# A nanobody against the helical face of a sigma-70 region 2 domain

A methionine lies at the heart of this site, with tyrosines and aliphatic side chains around it and acidic residues along the rim. It belongs to our target, an RNA polymerase sigma-70 region 2 domain-containing protein from Bacillota.

Target sequence: MFDSLLDKARAGDKASKEEIINRLQPLIISSIRRYYNKPKEYEDLIQDGNLIILECIEDYEPSKGVHFLGYVKTMLRYLYLDKHKTKIHHSLNEVVGDGEVE

Starting nanobody: EVQLVESGGGLVQPGGSLTLSCAASGFTFTIYALAWYRQAPGKKRELVAGIDFKGNTKYMDSVKGRFTISRDNAKNSVYLQMNSLRAEDTAVYYCARGRRGDDFDDNDYKSWGQGTLVTVSS

That methionine is Met75, initially covered by the binder's Ile31, Tyr32 and Arg100. CDR1 also hydrogen-bonds to target Glu55 and Asp82, CDR2 leans on target Tyr78, and CDR3 pairs charges with target Asp59, Glu61 and Lys64.

All structures and binding changes here are computed predictions, not measurements. Mutations are always in the binder, and each variant is compared with the parent, the best design up to that point.

## CDR1 and CDR3 around Met75

Should the binder carry R99N/D102I, its predicted affinity falls. In the parent, Arg99 lies against target Asp59 and Glu61, and Asp102 hydrogen-bonds to target Tyr78. The variant cannot be placed reliably on the target. Losing a positive charge beside the carboxylates may matter, as may isoleucine's inability to make the side-chain hydrogen bond.

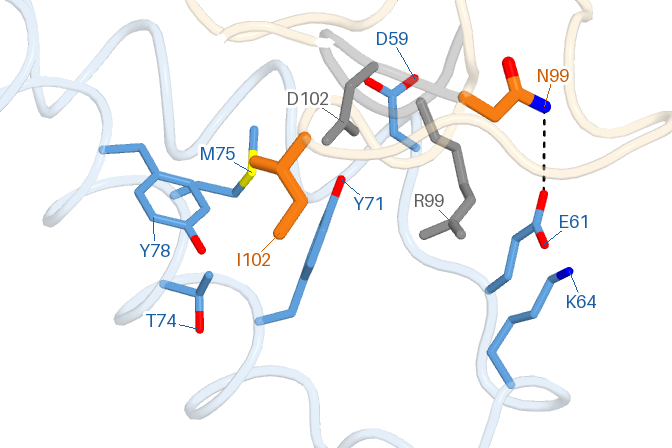
R99N/D102I, with old side chains in gray, new ones in orange, and target residues, including Asp59, Glu61 and Tyr78, in blue. In every panel, a dashed line is a polar contact in that particular model; only those that persist from model to model count as bonds in the text.

T28A/Y32H is predicted to be an improvement, and becomes the parent. Binder Ala28 keeps the backbone hydrogen bond to target Glu55 but gives up threonine's side-chain bond and its contact with target Ile52. Binder His32, like the tyrosine, bonds to Glu55 and touches Met75. The smaller ring may fit better, but the contacts do not explain the gain.

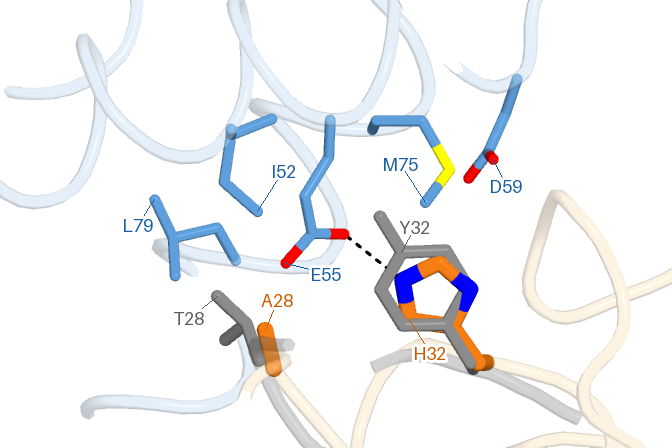
T28A/Y32H beside target Ile52, Glu55 and Met75.

Here I31K/G101I sharply lowers predicted binding, leaving no dependable pose. The parent's Ile31 nestles among target Met75, Tyr78 and Leu79, where burying a lysine's charge would probably be costly. Binder Gly101 only grazes Tyr78, but replacing it could also restrict the loop's shape.

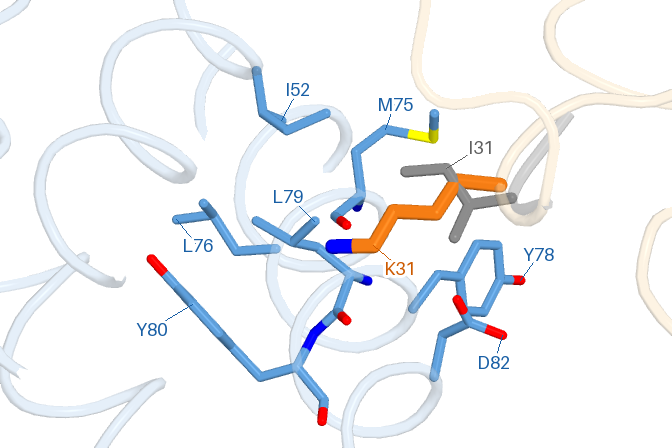
I31K laid onto the parent's pose, near target Met75, Tyr78 and Leu79.

For T30V/R100A/D102Y, computed affinity is higher than the parent's, and all three mutations carry forward. The binder shifts on the target. Its Val30 trades threonine's hydrogen bond to target Asp82 for packing against that residue and Leu79. Where binder Arg100 lay across target Tyr71 and Met75, Ala100 bonds through its backbone to target Asp59 and Tyr71.

Binder position 102 leaves target Tyr78: the new tyrosine bonds to the backbone of target Glu61 and rests against Glu61, Lys64 and Tyr71. Meanwhile, binder Ile31 loses Tyr78 and Leu79, and binder His32 loses Met75. A better-seated CDR3 plausibly outweighs those losses, though no single mutation can take the credit.

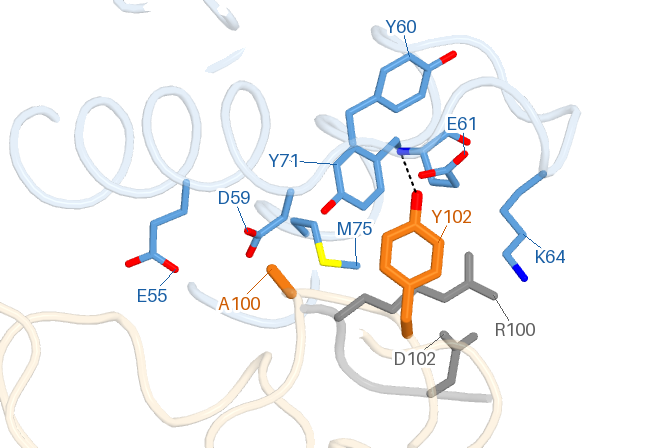
R100A/D102Y near target Asp59, Glu61, Lys64 and Tyr71, with the old binder laid onto the new pose.

H32K/G101Y, modelled against the target, shows a loss in affinity. Binder Lys32 replaces histidine's hydrogen bond with salt bridges to target Glu55 and Asp59, and binder Tyr101 covers target Tyr71 and Met75, where glycine made scant contact. Yet binder Ala100 loses its backbone hydrogen bonds, and binder Tyr102 comes off Tyr71. The new contacts seem to come at the expense of CDR3's seating.

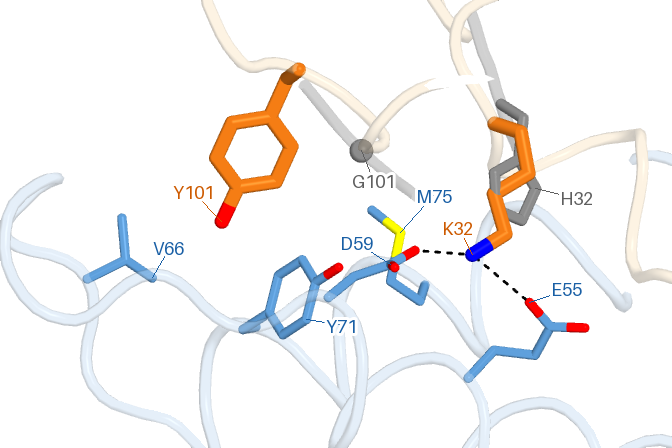
H32K/G101Y with target Glu55, Asp59, Tyr71 and Met75.

## The Tyr78 flank, the central patch and the acidic rim

In the F53L/R99K variant, the binder's predicted hold is stronger, making this the parent. Binder Leu53 keeps phenylalanine's contact with target Tyr78 but not with Met75. Binder Lys99 retains arginine's salt bridge to target Glu61 and its contact with Asp59, and adds packing against Glu61. Lysine may fit this acidic edge more snugly, though its effect is not isolated.

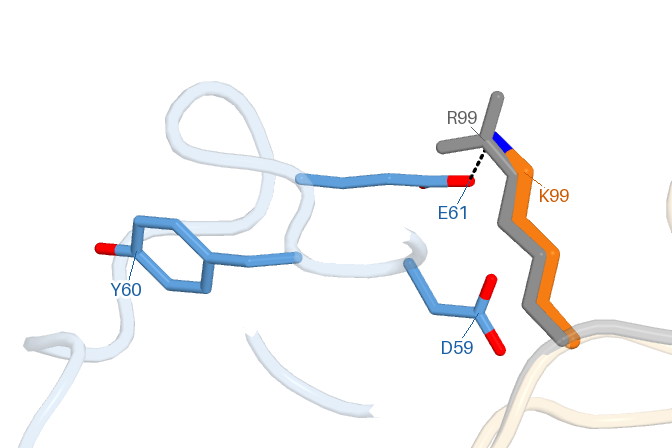
R99K beside target Asp59, Tyr60 and Glu61.

Should the binder carry I31F/H32Q, its affinity is expected to fall steeply. The parent's Ile31 and His32 serve the hydrophobic patch and target Glu55, respectively, and the variant finds no convincing placement. A phenyl ring may be too bulky there, or glutamine may substitute poorly for histidine.

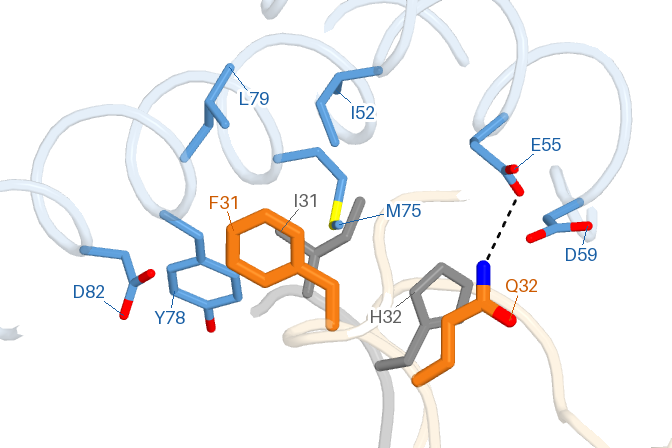
I31F/H32Q near target Ile52, Glu55 and Met75.

L53V/K110T is predicted to be a wash, so the parent stays. Valine touches target Tyr78 as leucine does. Binder Thr110 gives up lysine's salt bridges to target Glu58 and Asp59, suggesting that these pairs contribute little, as is common for exposed charges.

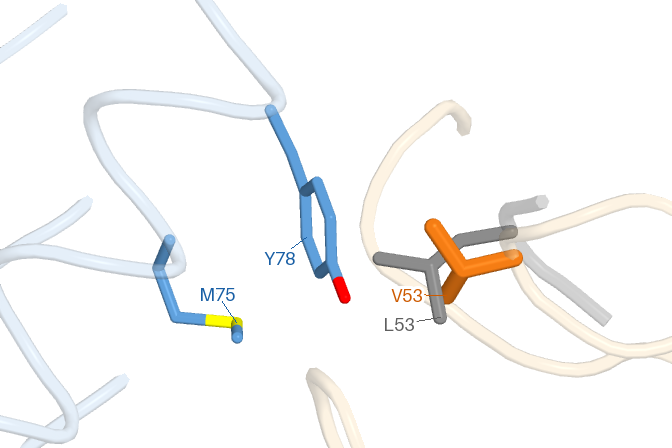
L53V with target Met75 and Tyr78.

Here A28H/Y102T lowers modelled binding. In a shifted pose, binder His28 adds a side-chain bond to target Glu55 and contacts with target Leu51, Ile52 and Leu79, while framework Ala74 meets target His89. Binder Thr102, however, keeps none of tyrosine's contacts with target Glu61, Lys64 and Tyr71. That loss probably outweighs the additions.

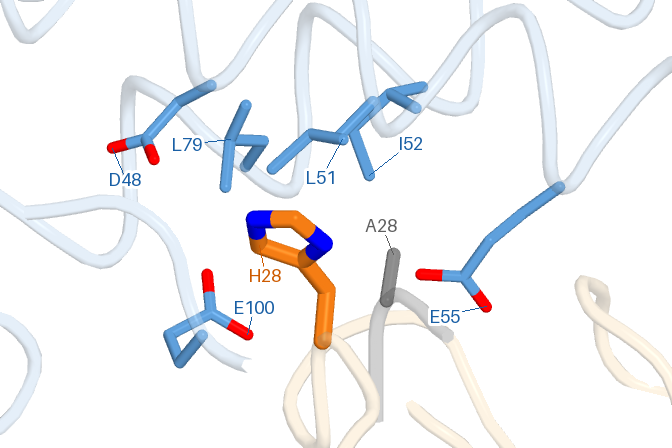
A28H among target Leu51, Ile52, Glu55 and Leu79.

For K99Y/A100I, predicted affinity is far lower than the parent's, and the pose is uncertain. Tyrosine cannot reproduce binder Lys99's salt bridge to target Glu61. A branched side chain at binder position 100 might also keep the backbone from reaching target Asp59 and Tyr71.

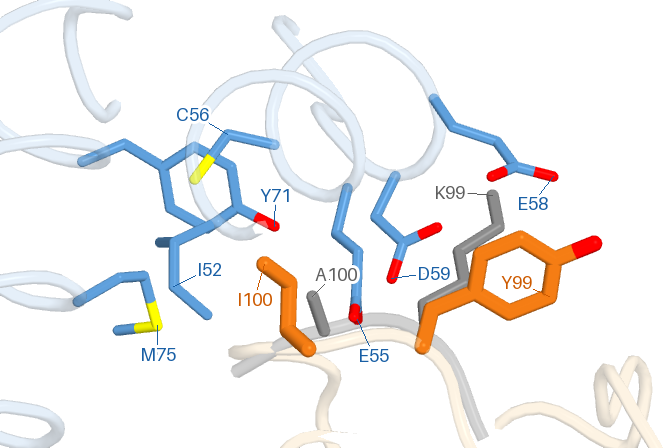
K99Y/A100I near target Asp59, Tyr71 and Met75.

L53H/K58T, set against the target, gives a computed loss in affinity. Binder His53 still touches target Tyr78, and binder position 58 makes no lasting contact before or after. The contacts leave this unexplained, although a polar ring may suit that surface less well than leucine.

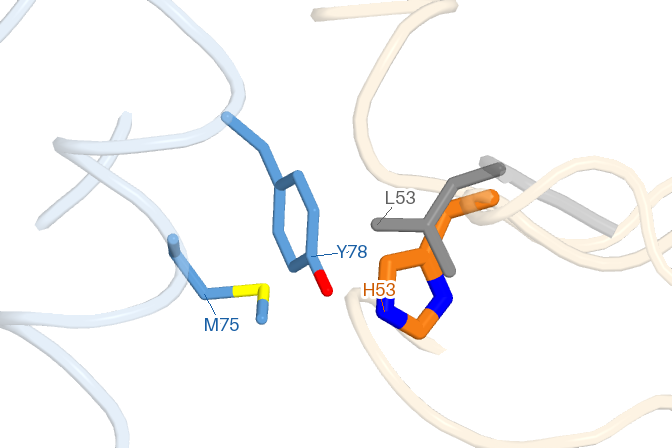
L53H beside target Met75 and Tyr78.

In the A28T/F104I variant, the modelled hold is stronger, and both mutations are kept. Restoring binder Thr28 recovers the packing against target Ile52 and the side-chain bond to Glu55. Neither residue at binder position 104 steadily touches the target. Threonine is the tempting explanation, but it was removed in an earlier improvement, and Ile104 could act indirectly through the loop.

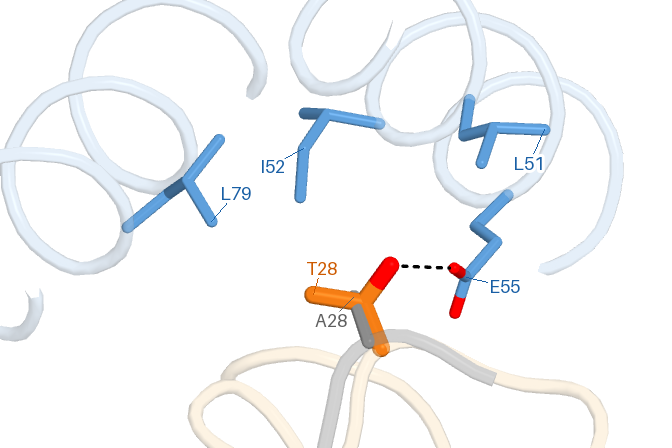
A28T with target Ile52 and Glu55.

## CDR2 and the margins of the neighbouring loops

Should the binder carry L53F/K54P/G55D, its predicted affinity holds steady, and the parent is retained. In this parent, Leu53 reaches target Met75 and Tyr78, whereas Phe53 meets only Tyr78. Binder Pro54 gives up lysine's contact with Tyr78, and binder Val30 loses target Leu79. A new salt bridge from binder Asp55 to target Lys85 may compensate.

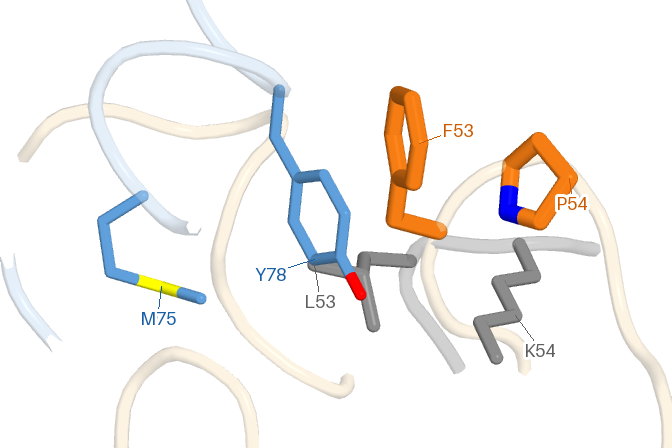
L53F/K54P near target Met75 and Tyr78.

I31W/K54F is predicted to be a major setback, with no trustworthy placement. The parent's Ile31 fits against target Ile52 and Met75, and its Lys54 lies along target Tyr78. Tryptophan probably overfills the patch, consistent with the phenylalanine variant at position 31, although each comes with a second mutation.

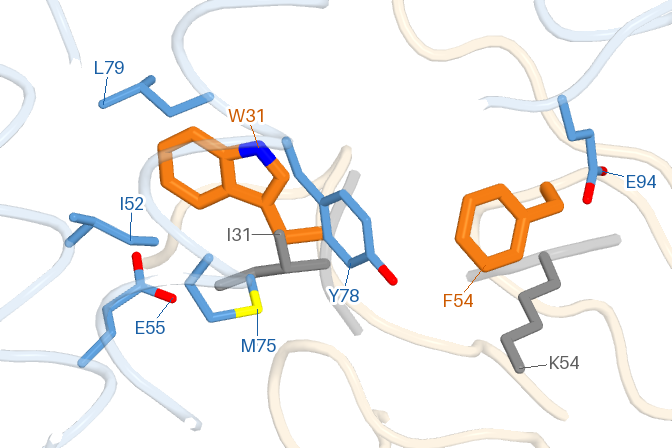
I31W/K54F with target Ile52, Met75 and Tyr78.

Here L53F/K110E greatly lowers computed binding. Binder Phe53 keeps leucine's contacts with target Met75 and Tyr78, and binder position 110 has no persistent partner in either this parent or the variant. The contacts offer no explanation, but longer-range repulsion from the acidic rim would fit both this result and the earlier tolerance of neutral threonine.

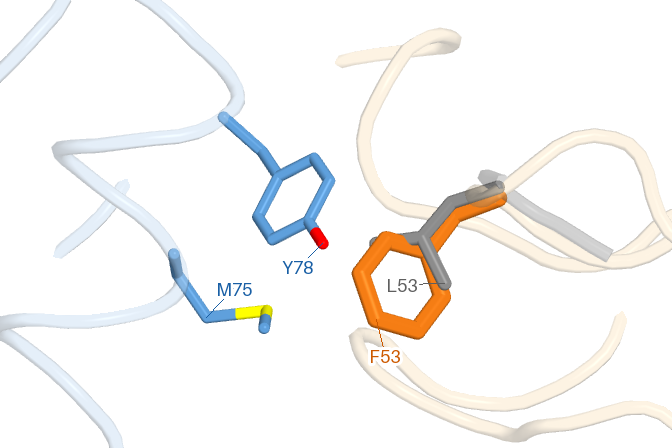
L53F beside target Met75 and Tyr78.

For K54N/K99T, expected affinity is much lower than the parent's, and no clear pose emerges. The mutations remove the binder lysines that lie along target Tyr78 and pair with target Glu61. Since Lys54 was replaced in a variant that held steady, suspicion falls more on the lost charge at position 99.

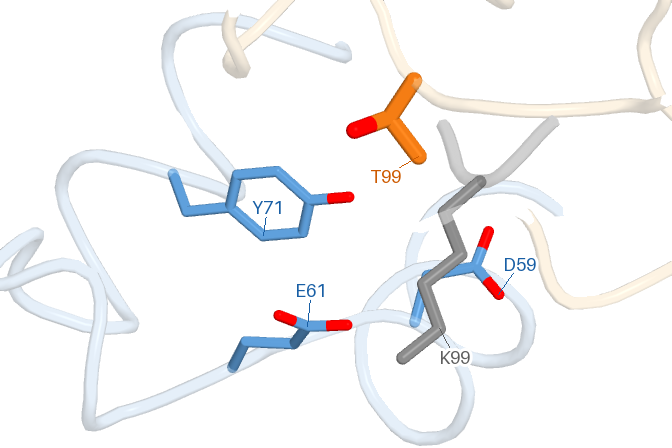
K99T near target Asp59, Glu61 and Tyr71.

K99R/D106Y, modelled against the target, loses affinity. Binder Arg99 keeps the salt bridge to target Glu61 and adds a bond to the backbone of Asp59. Binder Tyr106 merely rests on target Lys64, where aspartate made a salt bridge and a backbone hydrogen bond. That exchange is a plausible cause, though arginine may also fit less well than lysine.

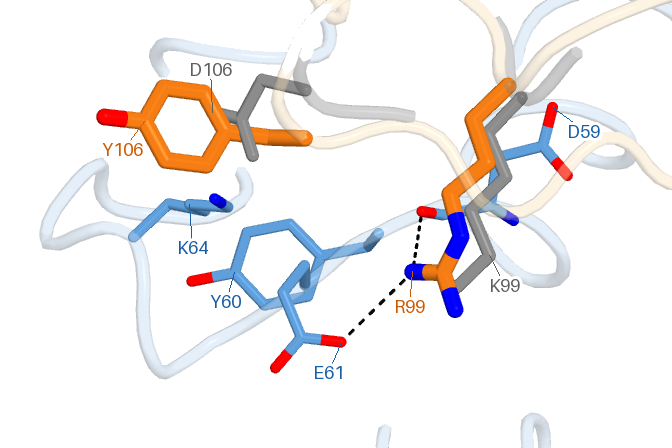
K99R/D106Y with target Asp59, Glu61 and Lys64.

In the F27Q/L53I variant, the predicted hold is far weaker. Binder Gln27 settles against target Glu55, which phenylalanine only brushed, and binder Arg97 gains a salt bridge to it. But binder Thr28 loses its grip on target Ile52 and Glu55, and binder Ile53 keeps Tyr78 while losing Met75. Phe27 may support the shape of CDR1 from within.

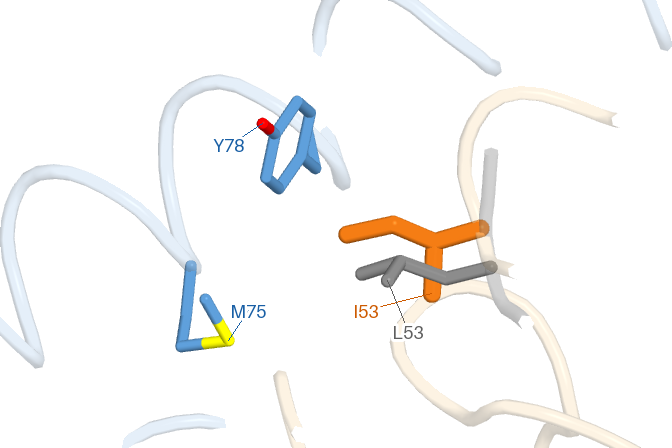
L53I near target Met75 and Tyr78.

## The whole interface

The best design is the A28T/F104I variant, which differs from the start by T30V/Y32H/F53L/R99K/R100A/D102Y/F104I. It is predicted to bind far better than the starting nanobody, with a confidently modelled interface.

Final sequence: EVQLVESGGGLVQPGGSLTLSCAASGFTFVIHALAWYRQAPGKKRELVAGIDLKGNTKYMDSVKGRFTISRDNAKNSVYLQMNSLRAEDTAVYYCARGKAGYDIDDNDYKSWGQGTLVTVSS

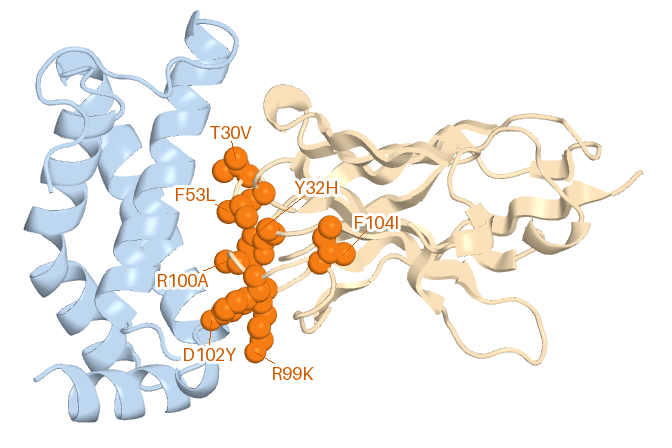
The final complex, with the target in pale blue, the binder in pale orange, and side chains that differ from the start as orange spheres.

Because the mutations come in groups, individual preferences remain inferences. In CDR1, the predictions favor compact hydrophobic residues, with Val30 on target Leu79 and Ile31 on target Ile52 and Met75. They also favor hydrogen bonds to target Glu55 from binder His32 and the backbone at position 28, where threonine or alanine serves. In CDR2, they favor a nonpolar residue such as Leu53 against target Tyr78.

In CDR3, they favor a positive Lys99 at target Glu61, a small Ala100 whose backbone reaches target Asp59 and Tyr71, an aromatic Tyr102 against target Glu61, Lys64 and Tyr71, and an acidic Asp106 at target Lys64.

On the binder, they argue against bulk or charge at 31, a neutral residue at 99, an acid at 110, and a polar replacement for Phe27. Extra contacts do not appear to pay when they cost the backbone hydrogen bonds that seat CDR1 and CDR3.